# Notebook: A Nanobody Against UPF0235 Protein HT051_01075

## Target and site

The target is UPF0235 protein HT051_01075, a bacterial protein; the sequence used here may be one domain of it.

Target sequence: MLAVRLTPKSSRDGVDGAELHGEETYLKARVRALPSEGAANKALEKLIAKWLRVPGSSVSVAQGGKSRLKQVKIDGDPEELASKIEALLAS

Its binding site has a nonpolar floor and an acidic rim. Leu2, Ala3, Ala18, Leu20 and Leu27 on the strands, with Ala82, Ile85 and Leu89 on the helices, form the floor. Glu19, Glu23, Glu24, Glu79 and Glu86 supply negative charge around it.

The binder is a nanobody, numbered sequentially along its chain.

Starting nanobody: EVQLVESGGGLVQAGGSLGLSCSASGLPVSINNVGWYRQAPGKQREFVARILLYDKTTYADTVKGRFTISRDNAKNTVYLQMNSLKPEDTAVYYCSSRFFKSETYWGQGTLVTVSS

The predicted pose of the binder on its target:
């Protein structure tokens, strides 16, 4: 599960790095889609899939439907995913 | 495969110091929630220290001011410097790591014995 703080109705789609929320790490993401929960969630799934270069079908918003704090499930090898995410955040 | 390996445990006299290491493989430590926990014989495992994103640290009240957690991202290793050790600090010390809200991984533990 990947914790994400989503900003909808943005000027662009993108991942802006990571931040702490309490003692948990959240990925910061923005999407152009309006804050209607179905549209923003779908846009986030596409953004994460593109960012990680994984199939869109492997990415789903599992929790936080109408909240800006999302839990995103990503199918695949946890070690490969963690390595990709660390490398992307360092660039 | 994900592995956490603790080292640096041993026998030390009260008032002494000891440094523990947690070497991680398979997951980075740079953005993980990495912690130290300890378990004395017959007791429950208890929180000792945690290091978070941007090196934010928290400590259990019982060790605050005596223990320091730190991280070396180049070596993918987290450290626990233990000073002013007391017999009550005797325990098996476990390293833990959690990537975002994923599952928590645990090491096998390293024994620290503090003699009076």
């Amino acid at each position: 599960m990947l914790a994400v703080r989503l900003t909808p109705k943005s000027s662009r789609d993108g991942v802006d790095g990571a931040e702490l929320h309490g003692e948990e790490t959240y990925l910061k993401a923005r999407v152009r889609a309006l804050p209607s929960e179905g549209a923003a969630n779908k846009a986030l799934e596409k953004l994460i899939a593109k960012w990680l270069r994984v199939p869109g079908s492997s990415v789903s918003v599992a929790q936080g439907g109408k909240s800006r704090l999302k839990q995103v499930k990503i199918d695949g090898d946890p070690e490969e995913l963690a390595s990709k995410i660390e490398a992307l955040l360092a660039s | 495969e994900v592995q956490l390996v603790e080292s640096g445990g041993g026998l030390v006299q009260a008032g002494g110091s000891l440094g523990l290491s947690c070497s991680a493989s398979g997951l980075p430590v740079s953005i993980n929630n990495v912690g130290w926990y300890r378990q004395a014989p017959g007791k429950q495992r208890e929180f000792v220290a945690r290091i978070l994103l941007y090196d934010k640290t928290t400590y259990a009240d019982t060790v605050k001011g005596r223990f320091t957690i730190s991280r070396d991202n180049a070596k993918n290793t987290v450290y626990l410097q233990m000073n002013s050790l007391k017999p009550e600090d005797t325990a098996v010390y476990y390293c833990s790591s959690r990537f975002f809200k994923s599952e928590t991984y645990w090491g096998q533990g390293t024994l620290v014995t503090v003699s009076s």

Structures and outcomes alike are computed, not measured, so every statement about binding here is a prediction.

In the starting model, the binder's third loop (CDR3) does much of the work. Phe100 lies among target residues Leu2, Ala3, Thr25, Tyr26 and Leu27, while Phe99 meets Ala82 and Ile85. Arg50 and Arg98 form salt bridges with Glu23 and Glu24. Leu53, in CDR2, covers Ala18, Glu19 and Leu20. This design is the first baseline.

## Trial 1: I31L/F99I

The paired replacement I31L/F99I ranks worse than the baseline, which stays unchanged. In the baseline, CDR1 residue Ile31 rests against target Glu86, and Phe99 covers Ala82 and Ile85. The model places neither new side chain reliably. Losing the aromatic ring at 99 may matter, but the pair cannot show which replacement does the harm.

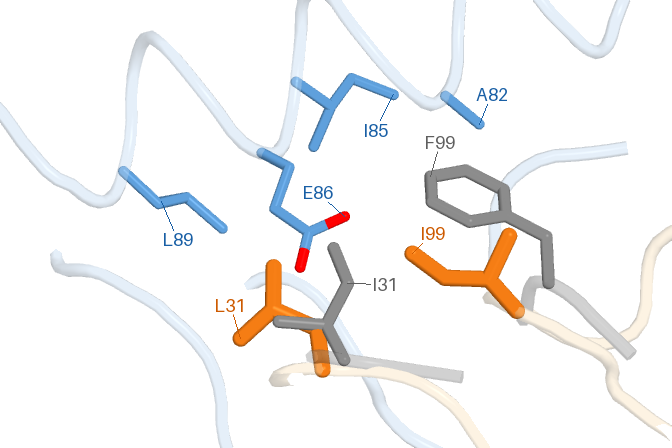
I31L/F99I near target residues Ala82, Ile85, Glu86 and Leu89, with old side chains gray, new ones orange and the target's blue. Dashes in these pictures mark polar contacts in a single prediction; a bond that most other predictions lack is treated as absent in the text.

## Trial 2: K101S

K101S, in CDR3, is predicted to improve binding and becomes the new baseline. Lys101 touches the target's Ala3, Glu24 and Gln71 and hydrogen-bonds to Tyr26. Ser101 instead bonds to Met1 through both its backbone and its side chain, and also to Gln71. A plausible reason is that a short polar side chain lets the loop sit closer to the target's first residues than a long lysine does.

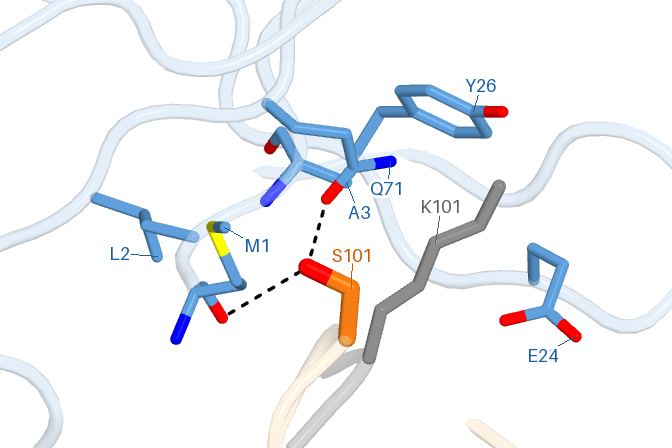
K101S near target residues Met1, Leu2, Ala3, Glu24, Tyr26 and Gln71.

## Trial 3: N33M

N33M, in CDR1, is computed to be unfavorable, and the baseline keeps Asn33. The asparagine only grazes target Glu23; the methionine grazes Glu23 and Glu24. So the contacts hardly change, and they do not account for the loss on their own. One inference is that a nonpolar side chain is a poor neighbor for two acidic residues.

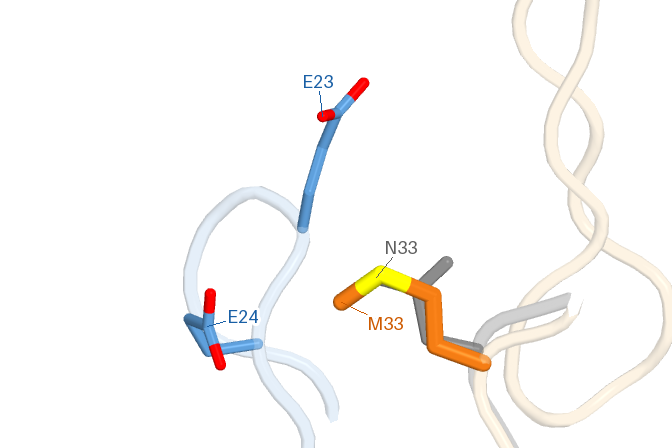
N33M near target residues Glu23 and Glu24.

## Trial 4: F99M

Tested alone, F99M gives a predicted loss, so Phe99 stays. Met99 still reaches the target's Ala82 and Ile85, just as the phenylalanine does. Nearby, Ile31 gains contact with Leu89 and Phe100 with Ile85, yet the design ranks worse. The contact list does not explain this; perhaps a flexible chain fills the space less well than a rigid aromatic ring.

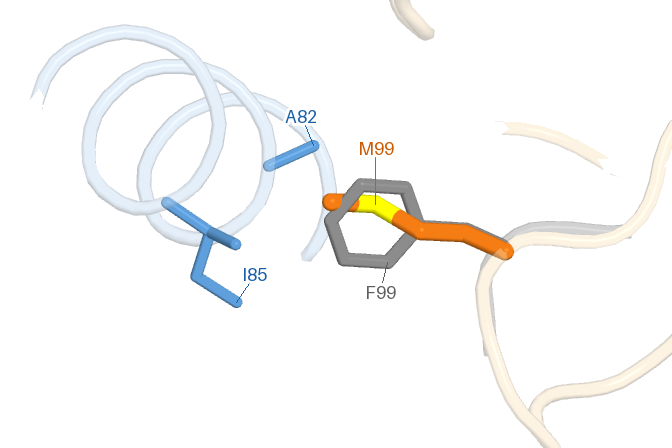
F99M near target residues Ala82 and Ile85.

## Trial 5: Y54H

Y54H, in CDR2, is computed to be neutral, and the baseline keeps Tyr54. The tyrosine side chain hydrogen-bonds to the backbone of target Ala18. His54 loses that bond and merely brushes the same residue. The bond therefore seems to contribute little to the prediction, perhaps because it is a single polar contact beside a larger nonpolar one at Leu53.

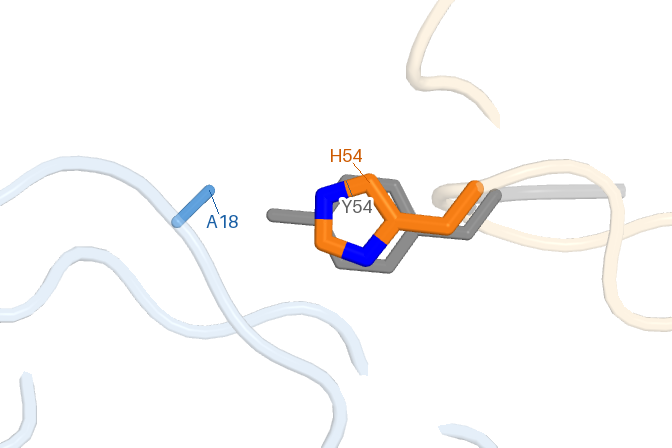
Y54H near target residue Ala18.

## Trial 6: F100T/S101Y

Together, F100T/S101Y are predicted to impair binding severely, and neither is kept. Phe100 covers the target's Leu2, Thr25, Tyr26 and Leu27, while Ser101 bonds to Met1 and Gln71. No reliable placement emerges for either new residue. Threonine offers far less nonpolar surface than phenylalanine, and tyrosine is much bulkier than serine, so either could be at fault; this trial does not separate them.

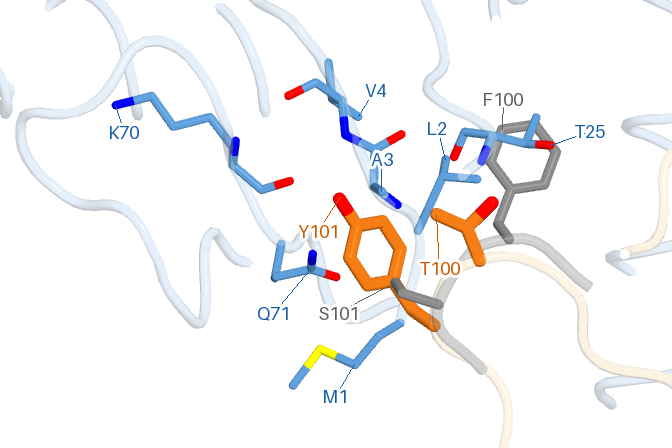
F100T/S101Y, laid onto the earlier design's pose, near target residues Met1, Leu2, Ala3, Val4, Thr25, Lys70 and Gln71.

## Trial 7: S101N

S101N ranks level with the baseline, which retains Ser101. Asn101 keeps a hydrogen bond to target Gln71 and adds side-chain contact there, but gives up serine's bonds and contact with Met1. A fair inference is that another modest, polar side chain can stand in for serine, with the gain at Gln71 offsetting the loss at Met1.

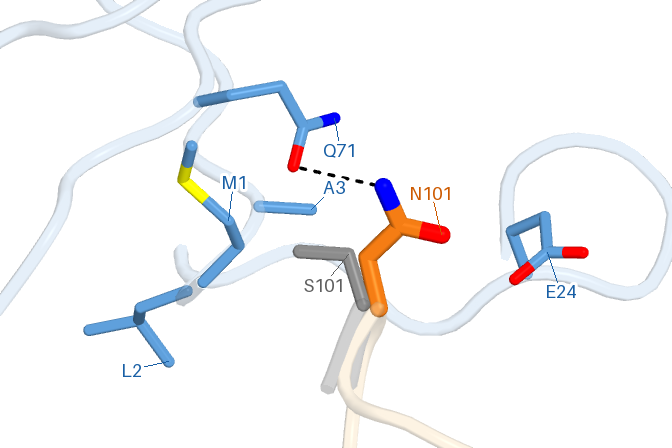
S101N near target residues Met1, Leu2, Ala3, Glu24 and Gln71.

## Trial 8: L53I/F99Y

The pair L53I/F99Y ranks worse, and the baseline stands. Leu53 covers target residues Ala18, Glu19 and Leu20; Phe99 meets Ala82 and Ile85. Neither new side chain is modelled with confidence. Tyrosine keeps the ring but brings a polar hydroxyl toward a nonpolar patch, which may be unwelcome. Isoleucine's changed shape could equally be responsible.

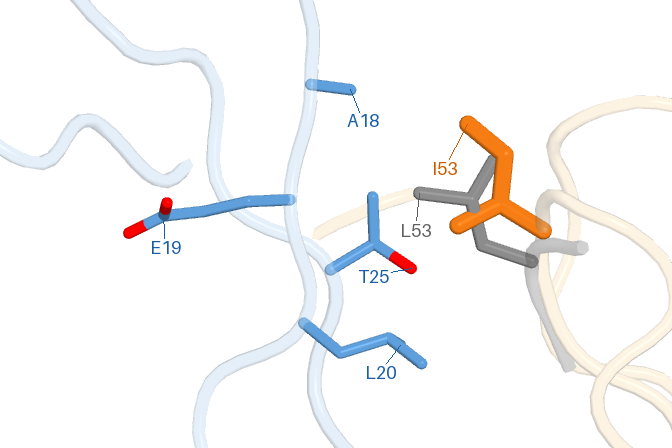
L53I near target residues Ala18, Glu19, Leu20 and Thr25.

## Trial 9: N32S/Y54H

N32S/Y54H is computed to be favorable, and both replacements enter the baseline. Neither Asn32 nor Ser32 has a steady contact with the target, and His54 again loses tyrosine's bond to the backbone of Ala18. Elsewhere, Ile31 and Phe100 both gain contact with Ile85, while Val2 loses its contact with Glu79. Since Y54H alone is neutral on this same baseline, the gain seems to need N32S, perhaps through an indirect effect of the smaller side chain on CDR1. N32S is not tested alone.

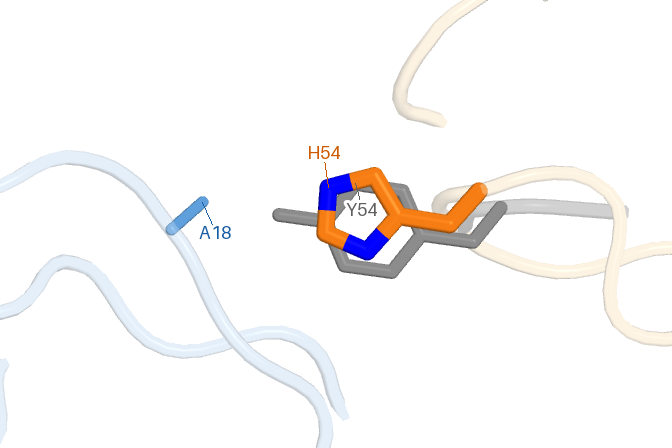
Y54H near target residue Ala18.

## Trial 10: I31L/F99S

A large predicted loss follows I31L/F99S, so the baseline keeps Ile31 and Phe99. These residues now meet along the target helix: Ile31 touches Ile85 and Glu86, and Phe99 touches Ala82 and Ile85. The model settles on no dependable position for either replacement. Serine is small and polar, so it probably leaves much of the nonpolar patch uncovered, though I31L may add to the harm.

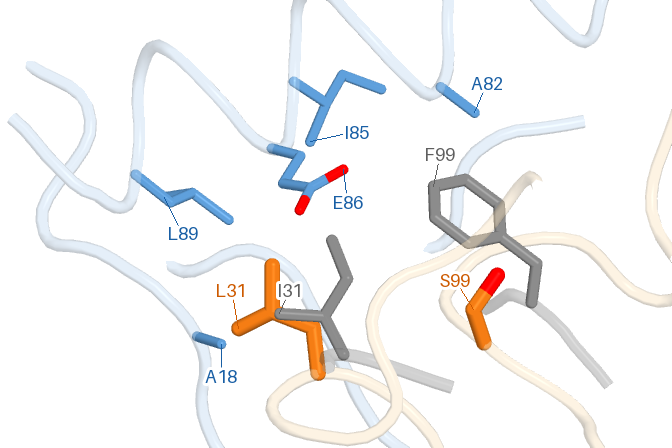
I31L/F99S near target residues Ala18, Ala82, Ile85, Glu86 and Leu89.

## Trial 11: I31Q

I31Q, a single replacement, ranks worse and is not kept. Gln31 holds on to target Glu86 and reaches Leu89, but loses Ile85; Phe100 also gains contact with Leu89. The number of neighbors is thus not the issue. More likely, a polar amide is a weaker partner than isoleucine for the nonpolar residues of this helix.

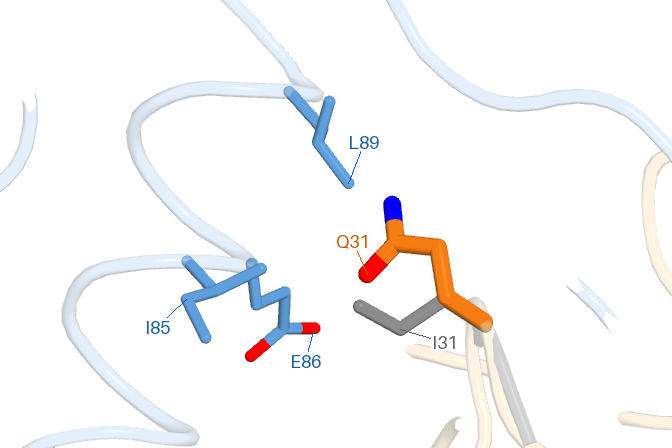
I31Q near target residues Ile85, Glu86 and Leu89.

## Trial 12: F100T

F100T on its own is predicted to impair binding severely, and Phe100 remains in the baseline. The phenylalanine spans the target's Leu2, Thr25, Tyr26, Leu27 and Ile85. Thr100 keeps only Leu2 from that set, though its side chain gains a hydrogen bond to the backbone of Met1. Ile31 also shifts from Ile85 to Leu89. One new polar bond apparently cannot repay the loss of so much nonpolar contact.

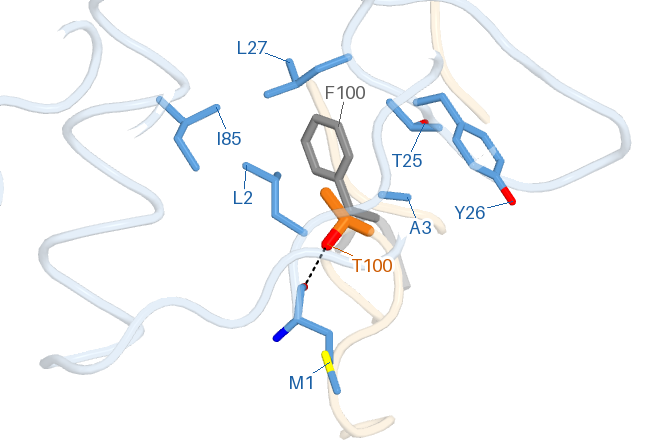
F100T near target residues Met1, Leu2, Ala3, Thr25, Tyr26, Leu27 and Ile85.

## Trial 13: R50K/F100G

R50K/F100G is computed to be strongly unfavorable, and the baseline is unchanged. Arg50 forms a salt bridge with target Glu23, and Phe100 fills the nonpolar center. Neither replacement gets a trustworthy position. Glycine has no side chain to cover that center, a likely cause given the result for F100T alone. Lysine keeps the positive charge, and its own effect remains unknown.

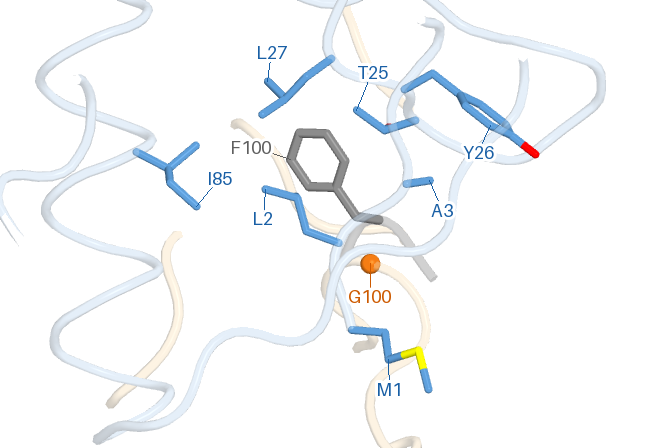
F100G near target residues Met1, Leu2, Ala3, Thr25, Tyr26, Leu27 and Ile85.

## Trial 14: I31V/F99Y

I31V/F99Y ranks far worse than the baseline, which again keeps both original residues. Ile31 and Phe99 share target residue Ile85, with Glu86 and Ala82 on either hand. Both new side chains lack a confident placement. Valine is shorter than isoleucine and tyrosine is more polar than phenylalanine, so each may weaken the nonpolar contact; their shares cannot be divided.

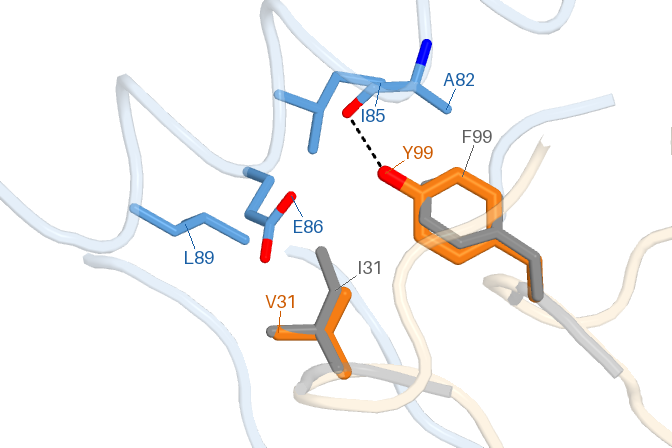
I31V/F99Y near target residues Ala82, Ile85, Glu86 and Leu89.

## Trial 15: S101G/S102G

S101G/S102G gives a predicted gain, and both glycines join the baseline. Ser101 loses its hydrogen bond to target Gln71, and Gly101 only skims Ala3, Glu24, Thr25 and Gln71. Residue 102 grazes Met1 before and after. The gains lie next door: Arg98 adds side-chain contact to its salt bridge with Glu24, while Phe100 forms a backbone-to-backbone bond with Ala3 and reaches Ala18. Ile31 loses Ile85. Perhaps the small glycines let the loop settle Phe100 more fully; which one matters is untested.

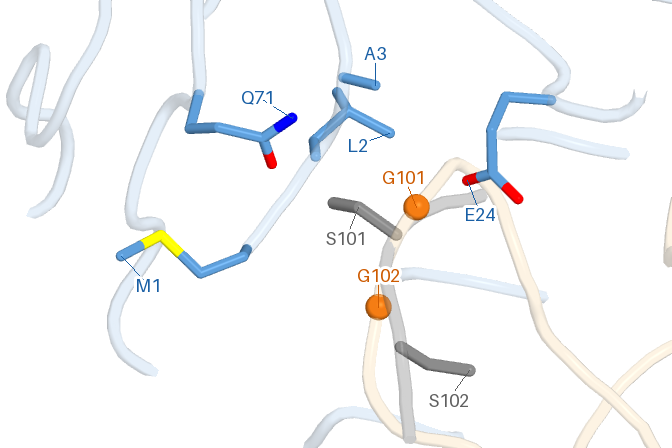
S101G/S102G near target residues Met1, Leu2, Ala3, Glu24 and Gln71.

## Trial 16: L53R/F100E

L53R/F100E is predicted to impair binding severely, and the baseline stays put. Leu53 covers target residues Ala18, Glu19 and Leu20, while Phe100 now touches Leu2, Ala18, Thr25, Tyr26, Leu27, Ile85 and Leu89. The model finds no reliable pose for Arg53 or Glu100. Placing charge where nonpolar side chains sat is the probable problem, but the pair leaves the blame shared.

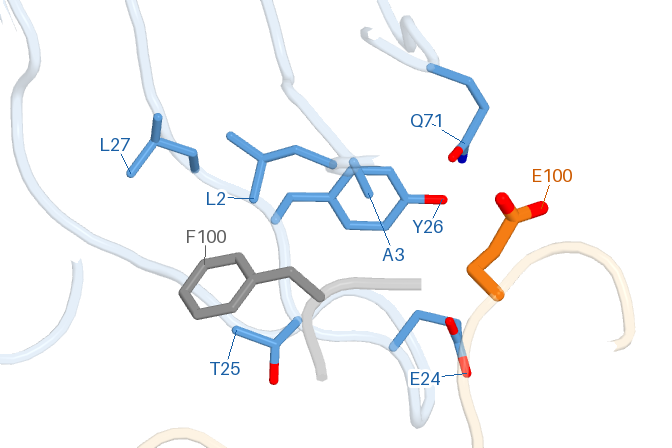
F100E, laid onto the earlier design's pose, near target residues Leu2, Ala3, Glu24, Thr25, Tyr26, Leu27 and Gln71.

## Trial 17: P28M/R98K

P28M/R98K ranks far worse, and neither replacement is carried forward. Pro28 rests against target Glu86, and Arg98 forms a salt bridge with Glu24. Neither Met28 nor Lys98 is placed with confidence, so the contacts offer no explanation. Lysine retains arginine's positive charge, which suggests that charge alone may not secure this position, unless P28M causes the loss.

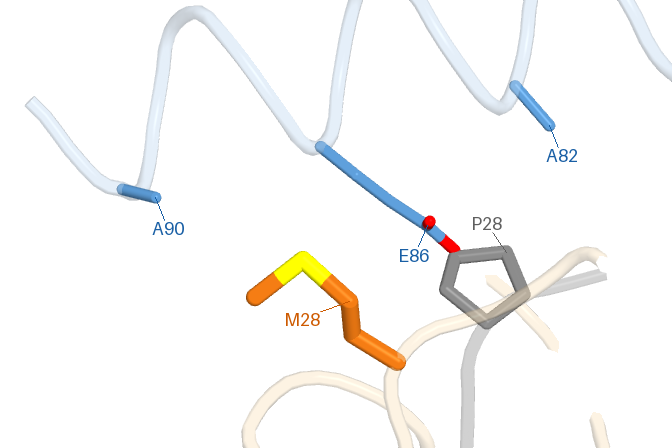
P28M near target residues Ala82, Glu86 and Ala90.

## The final design

The overall best is the baseline from Trial 15. It differs from the start by N32S/Y54H/K101G/S102G and ranks far better, with a moderately confident predicted interface. In its model, Asn33 also hydrogen-bonds to Thr25 and to the backbone of Glu23.

Final nanobody: EVQLVESGGGLVQAGGSLGLSCSASGLPVSISNVGWYRQAPGKQREFVARILLHDKTTYADTVKGRFTISRDNAKNTVYLQMNSLKPEDTAVYYCSSRFFGGETYWGQGTLVTVSS

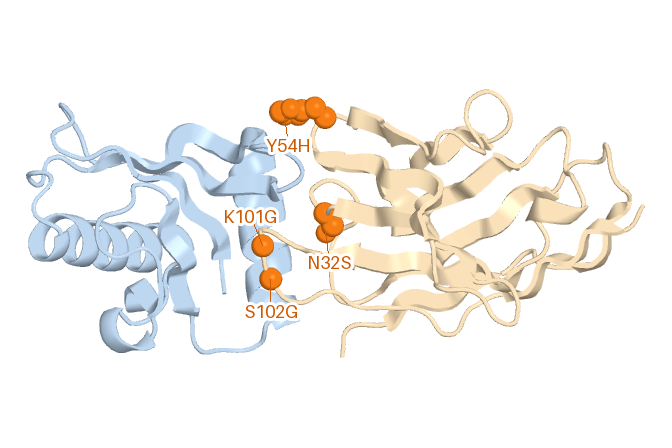
The whole final complex, with the target pale blue, the binder pale orange and the side chains that differ from the start as orange spheres.

## What this target wants from a binder

The predictions favor a large, nonpolar aromatic at binder position 100, set among Leu2, Leu27 and Ile85 of the target. F100T alone is costly, and the pairs containing glycine or glutamate there also fall far behind. Position 99 favors phenylalanine against Ala82 and Ile85: methionine alone ranks worse, while isoleucine, serine and tyrosine fail only in pairs. Isoleucine is favored at 31; glutamine alone loses ground, and leucine and valine are tested only in company.

Leu53 suits the patch around Ala18 and Leu20, though its replacements are never isolated. Arg50 and Arg98 answer Glu23 and Glu24, and keeping arginine is the cautious choice, since lysine appears only in losing pairs. Asn33 is preferred to methionine beside those same acids.

At 101, small residues are favored over lysine: serine improves on it, asparagine matches serine, and glycine does better still when 102 is glycine too. Position 54 tolerates histidine. What to avoid is polarity or lost bulk at 100, and, with less certainty, bulky tyrosine at 101 or charge at 53.